Side-chain swaps in a minibinder against a flagellar sigma factor

The target is the bacterial RNA polymerase sigma factor for the flagellar operon.

Target sequence: MNSLYTAEGVMDKHSLWQRYVPLVRHEALRLQVRLPASVELDDLLQAGGIGLLNAVERYDALQGTAFTTYAVQRIRGAMLDELRSRDWGAAQRATQRA

Starting binder: MDLLFIAYMRYSPAEDKLDRLFSQLSKKYPRLHRRFKRQFYRMFKRIAKASFKGASDEEIRELIKELKKLFRKILKTVKKLIKEEKR

Folding the sequences together gives this model.
Amino acid sequence: MNSLYTAEGVMDKHSLWQRYVPLVRHEALRLQVRLPASVELDDLLQAGGIGLLNAVERYDALQGTAFTTYAVQRIRGAMLDELRSRDWGAAQRATQRA
Amino acid sequence: MDLLFIAYMRYSPAEDKLDRLFSQLSKKYPRLHRRFKRQFYRMFKRIAKASFKGASDEEIRELIKELKKLFRKILKTVKKLIKEEKR
């Protein structure tokens, strides 16, 4: 394996952040469609943004997982955690009815 | 957007640092510990929300100043408790 050809494997954390910031909005919009209207996009964006920051901080390319896969998991988890920490009754009924 | 990244990377270890400082106290302060963690995360949430809403760099820098003040106050309080326990 030649690391010179693995762009995401050699990108610094700031570059990862800049490249993947749009993923936060994409994931927030996808989740918002399935949530009550009372859940504002801005709350999903701030939570997902912190999730991406955590992913950028903790990502280890040597573990073999693609950054995109790791980042999506962290963004989604952070947004779901935000829903759990807010209006528990409304958010919990919306996410656990499945 | 760059300011949010810089602030996060500078202050992201703060939760672990608070956990370690509180672990040095023989008297337990679980409500204070949780309160400080919540206050700290609330500031990050405010900075992140402002950033994604397109707030100016000046507005973001003011929020970061508040984060710095909060963290300094939290550390001072916990370190004072540790020092008083050693007496």

Every structure here, and every gain, loss or tie in binding, is a computed estimate rather than a measurement.

1. The first variant swaps A to V at position 48 and K to E at 49, in the binder's second helix. A48 rests against the target's Q46 and I50, while K49 touches D42 and Q46 and forms a salt bridge with D43. Versus the starting parent sequence, this variant is probably a far weaker binder. It has no reliable docked model, but placing an acid beside two target aspartates is a plausible cause.

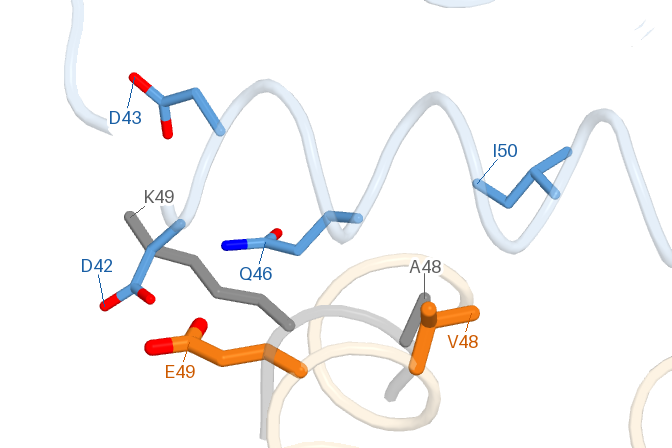
K49E and A48V near target D42, D43, Q46 and I50, with old side chains gray, new ones orange and target residues blue. Throughout, dashed lines are the polar contacts of just the one model drawn; the description keeps to bonds found in a majority of the models.

2. Next come Y to F at position 8 and A to K at 48. Y8, in the first helix, lies against the target's L53, N54 and E57, and A48 against Q46 and I50. Edited this way, the binder is predicted to bind much less strongly. No trustworthy pose emerges. The missing hydroxyl could matter, as could a long, charged chain in alanine's small space.

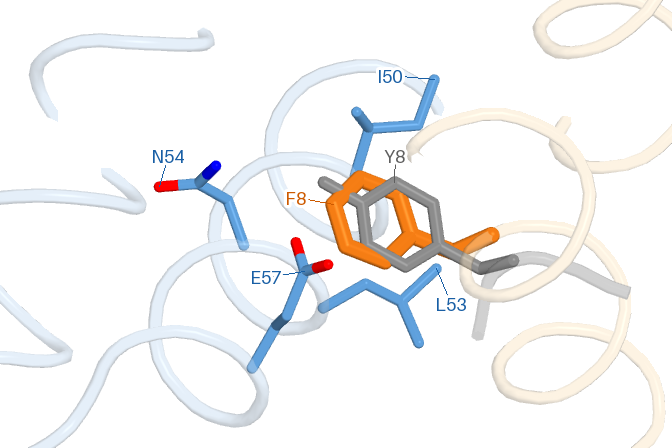
Y8F laid onto the parent's pose, with target I50, L53, N54 and E57.

3. Here the swaps are K to R at position 53, which touches the target's D42, and I to V at 82, a third-helix position without lasting target contact. The binder's predicted hold is essentially unchanged. R53 only grazes D42 and V82 makes no lasting contact, so these conservative swaps seem to disturb little. The parent stays.

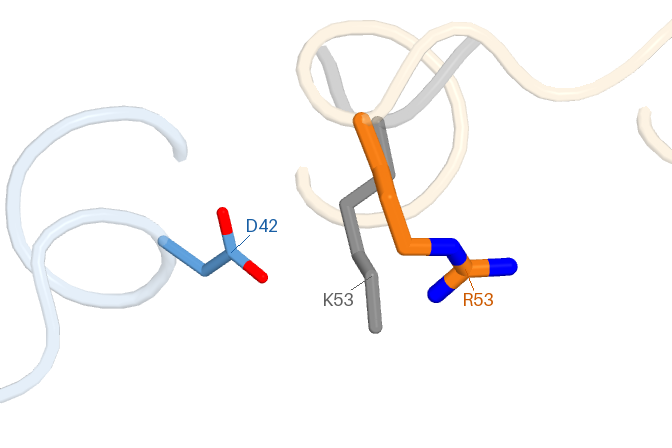
K53R beside target D42.

4. This variant has D to S at position 2 and K to N at 49. D2 hydrogen-bonds to the target's H14 and Q18, and K49 pairs with D43. Introducing both is expected to lower binding sharply. The model settles on no dependable arrangement. Both replacements are shorter and uncharged, so polar links may be lost on both helices.

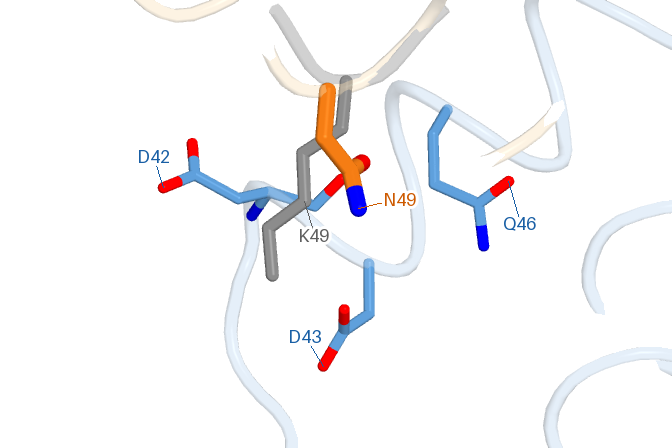
K49N laid onto the parent's pose, with target D42, D43 and Q46.

5. Now take D to H at position 2, the partner of target H14 and Q18, and K to L at 45, which touches Q46 and forms a salt bridge with E82. This variant is probably much weaker than the parent. H2 bonds to H14 but not Q18, and L45 touches Q46 and I50 but cannot pair with E82. Binder K49 also loses its bridge to D43. New contacts, from binder F44 to target I50 and L53 and from binder K53 to D42, apparently cannot replace those polar links.

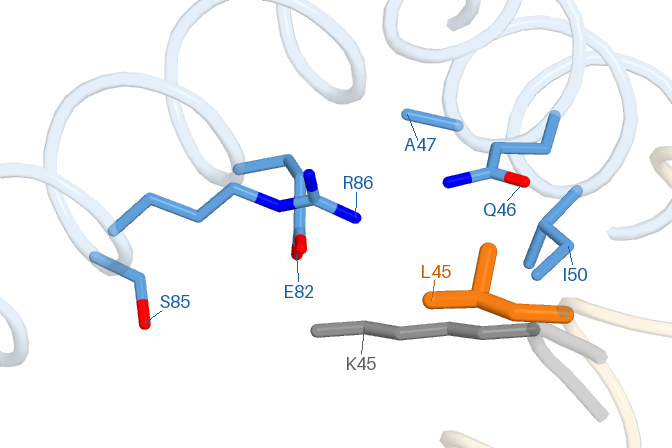
K45L among target Q46, A47, I50, E82, S85 and R86.

6. The swaps are M to Q at position 1, F to L at 5 and A to V at 48. M1 lies against the target's W17 and V21, with a backbone hydrogen bond to W17. F5 touches K13, H14, W17 and L53, and A48 touches Q46 and I50. The edited binder is predicted to bind far less strongly. Q1 loses its footing, L5 reaches only K13 and H14, and binder D2 loses its bond to Q18. V48 keeps alanine's partners, so I suspect the uncovering of hydrophobic surface around target W17.

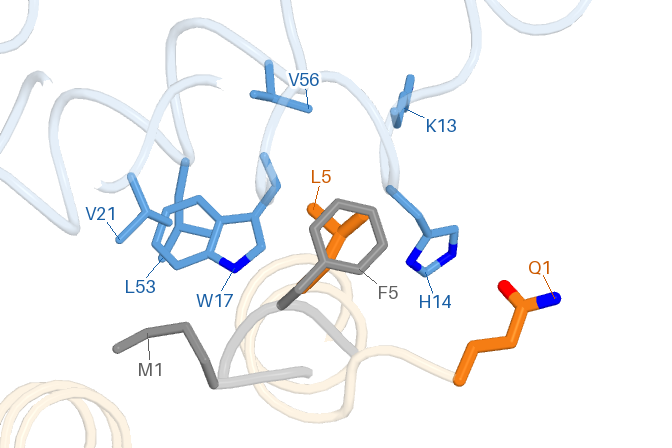
F5L and M1Q near target K13, H14, W17, V21, L53 and V56.

7. This one changes K to R at positions 49 and 53, which face the target's D42 and D43, and K to E at 83, which has no regular target contact. The modelled hold stays about the same. R49 keeps the D43 salt bridge and R53 forms one with D42, though R49 also approaches the target's positive R86. Retaining positive charge at this acidic patch likely preserves binding. The parent is kept.

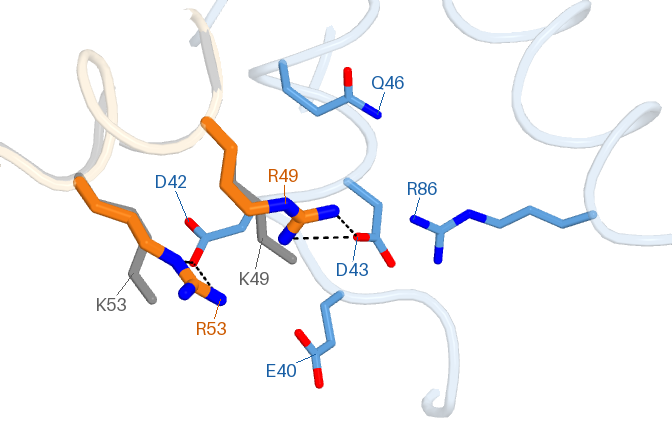
K49R and K53R with target E40, D42, D43, Q46 and R86.

8. Back on the first helix, Y goes to H at position 8 and S to T at 12. Y8 covers the target's L53, N54 and E57, and S12 hydrogen-bonds to E57. These swaps are expected to cut binding heavily. There is no credible complex to inspect. Threonine keeps a hydroxyl, so the smaller, more polar ring at 8 is my tentative suspect.

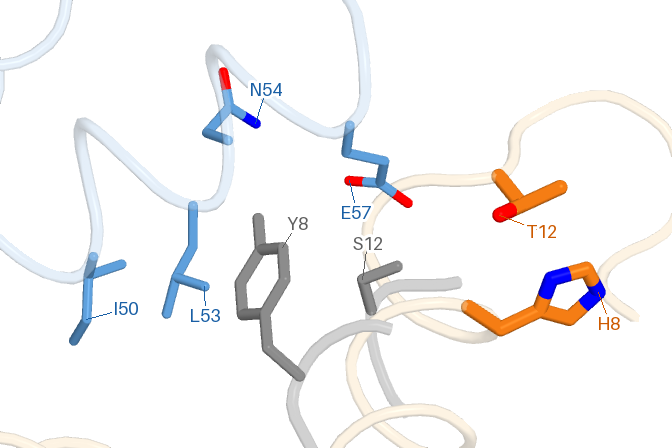
Y8H and S12T laid onto the parent's pose, with target I50, L53, N54 and E57.

9. The next swaps are F to Y at position 5, beside the target's K13, H14, W17 and L53, and M to Y at 9, beside V56 and E57. Versus the parent, this is probably the weaker binder. Y5 keeps phenylalanine's partners, but Y9 leaves V56 and only brushes E57. Binder Y8 loses N54 and E57, and S12 loses its hydrogen bond. A rigid ring at 9 may fit poorly and unsettle its neighbors.

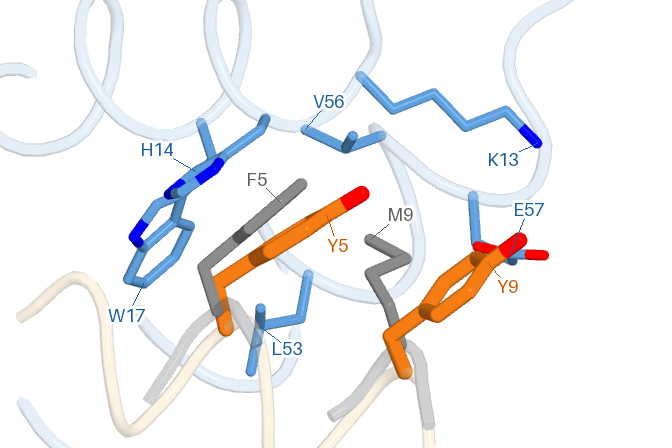
F5Y and M9Y with target K13, H14, W17, L53, V56 and E57.

10. Here D goes to N at position 2, Y to E at 8 and S to R at 12. D2 bonds to the target's H14 and Q18, Y8 touches L53, N54 and E57, and S12 bonds to E57. The computed binding is far weaker. No convincing pose is found, so blame is uncertain, but glutamate at 8 would remove an aromatic surface and put negative charge near target E57.

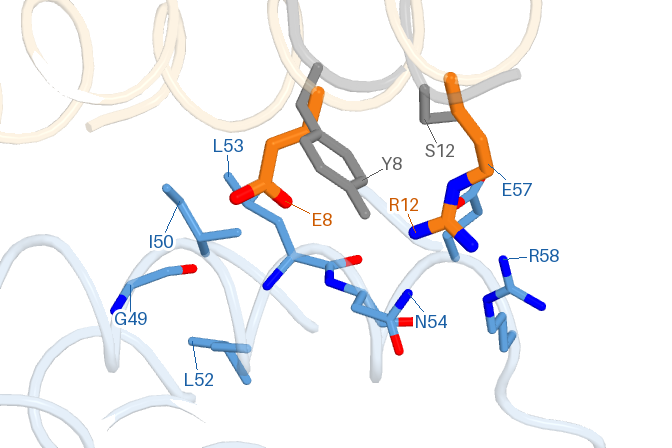
Y8E and S12R laid onto the parent's pose, with target G49, I50, L52, L53, N54, E57 and R58.

11. This variant combines F to Y at position 5, S to E at 12 and K to R at 53. The old residues meet the target around W17 and L53, at E57 and at D42, respectively. The predicted hold barely changes. Y5 keeps K13, H14 and W17 but loses L53, which binder F44 picks up along with I50. E12 forms a salt bridge with target R58, and R53 skims D42. Gains and losses may cancel, and the parent stays. Tyrosine at 5 looks tolerable, pointing toward position 9 as the trouble in variant 9.

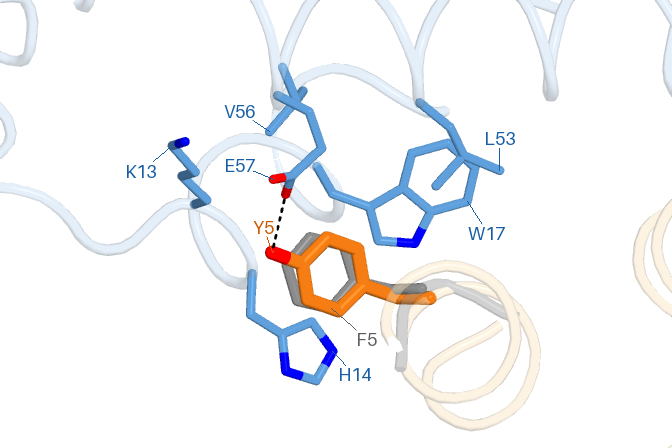
F5Y among target K13, H14, W17, L53, V56 and E57.

12. Next are M to V at position 9, which touches the target's V56 and E57, and K to I at 49, the partner of D43. Introducing them is predicted to lower binding greatly. The binder cannot be placed reliably. Valine has less reach than methionine, isoleucine cannot form a salt bridge, and both are beta-branched, which suits helices less well.

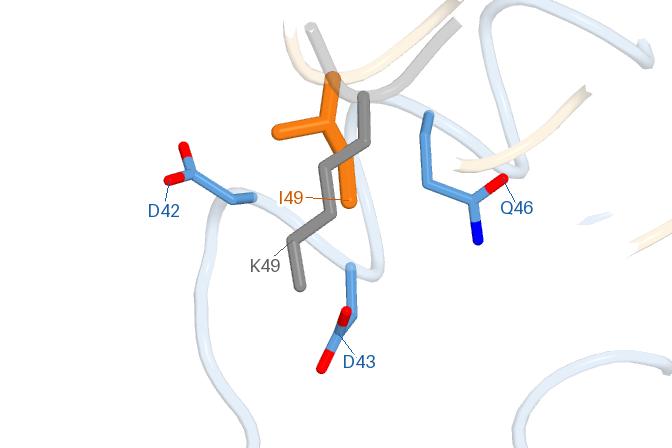
K49I near target D42, D43 and Q46.

13. Now S goes to R at position 12, which hydrogen-bonds to the target's E57, and I to N at 74, a third-helix position without stable target contact. This variant is probably the stronger binder, and it becomes the parent sequence. R12 lies against E57 and forms a salt bridge with it, despite the like charge of target R58 nearby. N74 stays out of contact. The bridge is the likeliest explanation, though neither swap is tested alone. Variant 10 also carries R12, so its loss more likely comes from its other swaps.

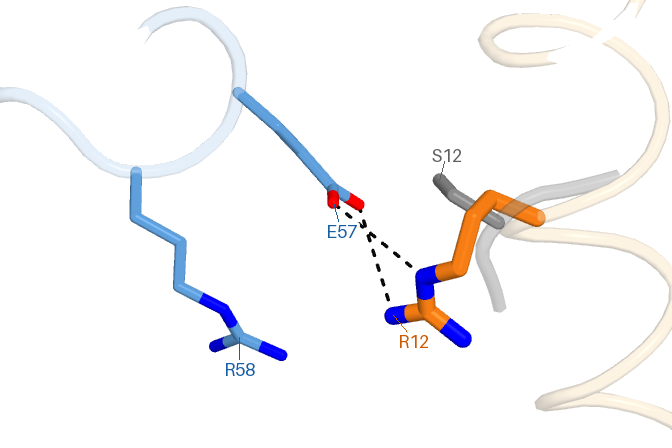
S12R beside target E57 and R58.

14. The new parent receives S to A at position 23, F to L at 44 and K to R at 53. S23 has no lasting target contact, F44 grazes the target's I50, and K53 touches D42. The edited binder is expected to bind more strongly, and all three swaps carry forward. A23 stays out of contact, L44 and R53 only brush I50 and D42, and binder Y41 loses I50. These contacts don't explain the gain, and R53 also appears in three neutral variants.

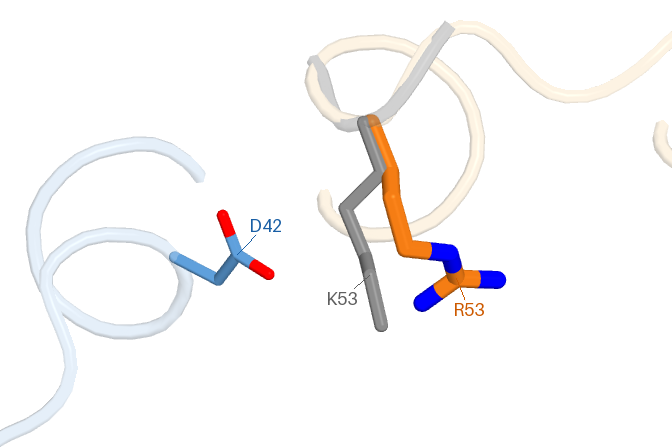
K53R next to target D42.

15. The swaps here are Y to M at position 8, M to K at 9 and A to L at 48. In this parent, Y8 touches the target's L53 and N54 and hydrogen-bonds to E57, M9 touches V56 and E57, and A48 meets Q46 and I50. The predicted hold loosens drastically. No believable complex results. Losing the ring, putting charge beside target V56 and crowding position 48 could each contribute.

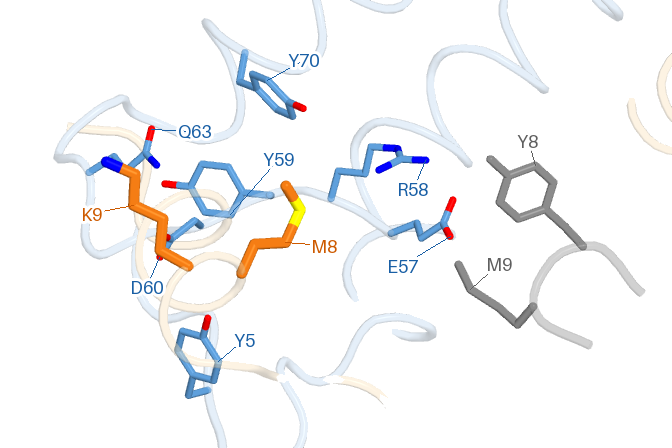
Y8M and M9K laid onto the parent's pose, with target Y5, E57, R58, Y59, D60, Q63 and Y70.

16. This variant takes Y to Q at position 8, R to M at 12 and K to M at 49. Y8 and R12 both engage the target's E57, while K49 now bridges to both E40 and D43. These swaps are expected to reduce binding severely. The pose is too uncertain to read, but losing an aromatic ring and two salt-bridging side chains is a reasonable explanation.

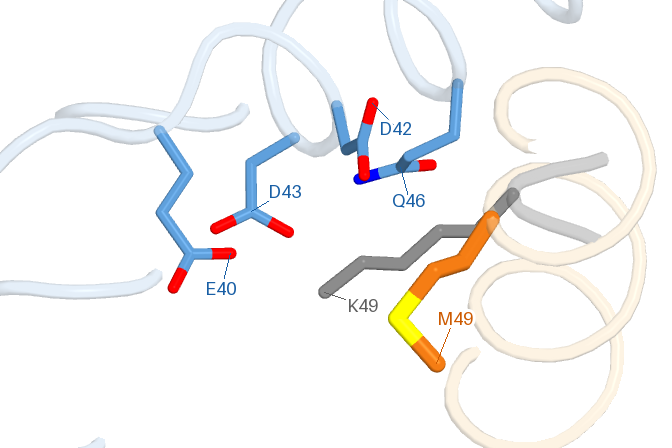
K49M laid onto the parent's pose, with target E40, D42, D43 and Q46.

The best design is variant 14, carrying S12R, S23A, F44L, K53R and I74N. It has a confidently modelled interface and is predicted to bind far better than the starting binder.

Final binder: MDLLFIAYMRYRPAEDKLDRLFAQLSKKYPRLHRRFKRQFYRMLKRIAKASFRGASDEEIRELIKELKKLFRKNLKTVKKLIKEEKR

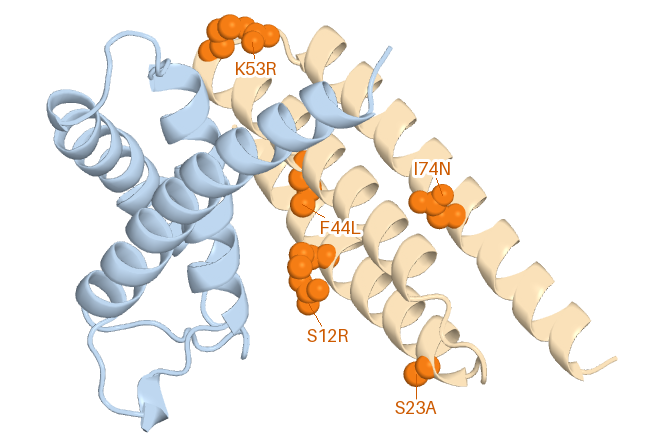
The final complex, with the target pale blue, the binder pale orange and side chains that differ from the start as orange spheres.

So what does this target want? Since swaps always come in groups, preferences at single positions are inferences. The predictions favor large hydrophobic side chains over the target's W17, V21 and L53, supplied by binder M1, L4, F5 and the unvaried F52, which also reaches V24, L45 and G49. Tyrosine looks acceptable at 5. Every variant that replaces binder Y8, M9 or A48 fares worse, suggesting tyrosine at 8, a flexible nonpolar chain at 9 and a small one at 48.

Around that core, the predictions favor binder D2 against target H14 and Q18, and positive residues facing the target's acids: R12 for E57, K45 for E82, and K or R at 49 for D43. Position 53 takes either K or R. Avoid neutral or acidic residues at 49, shrinking the hydrophobic cover on target W17, and trading salt bridges for extra nonpolar contact.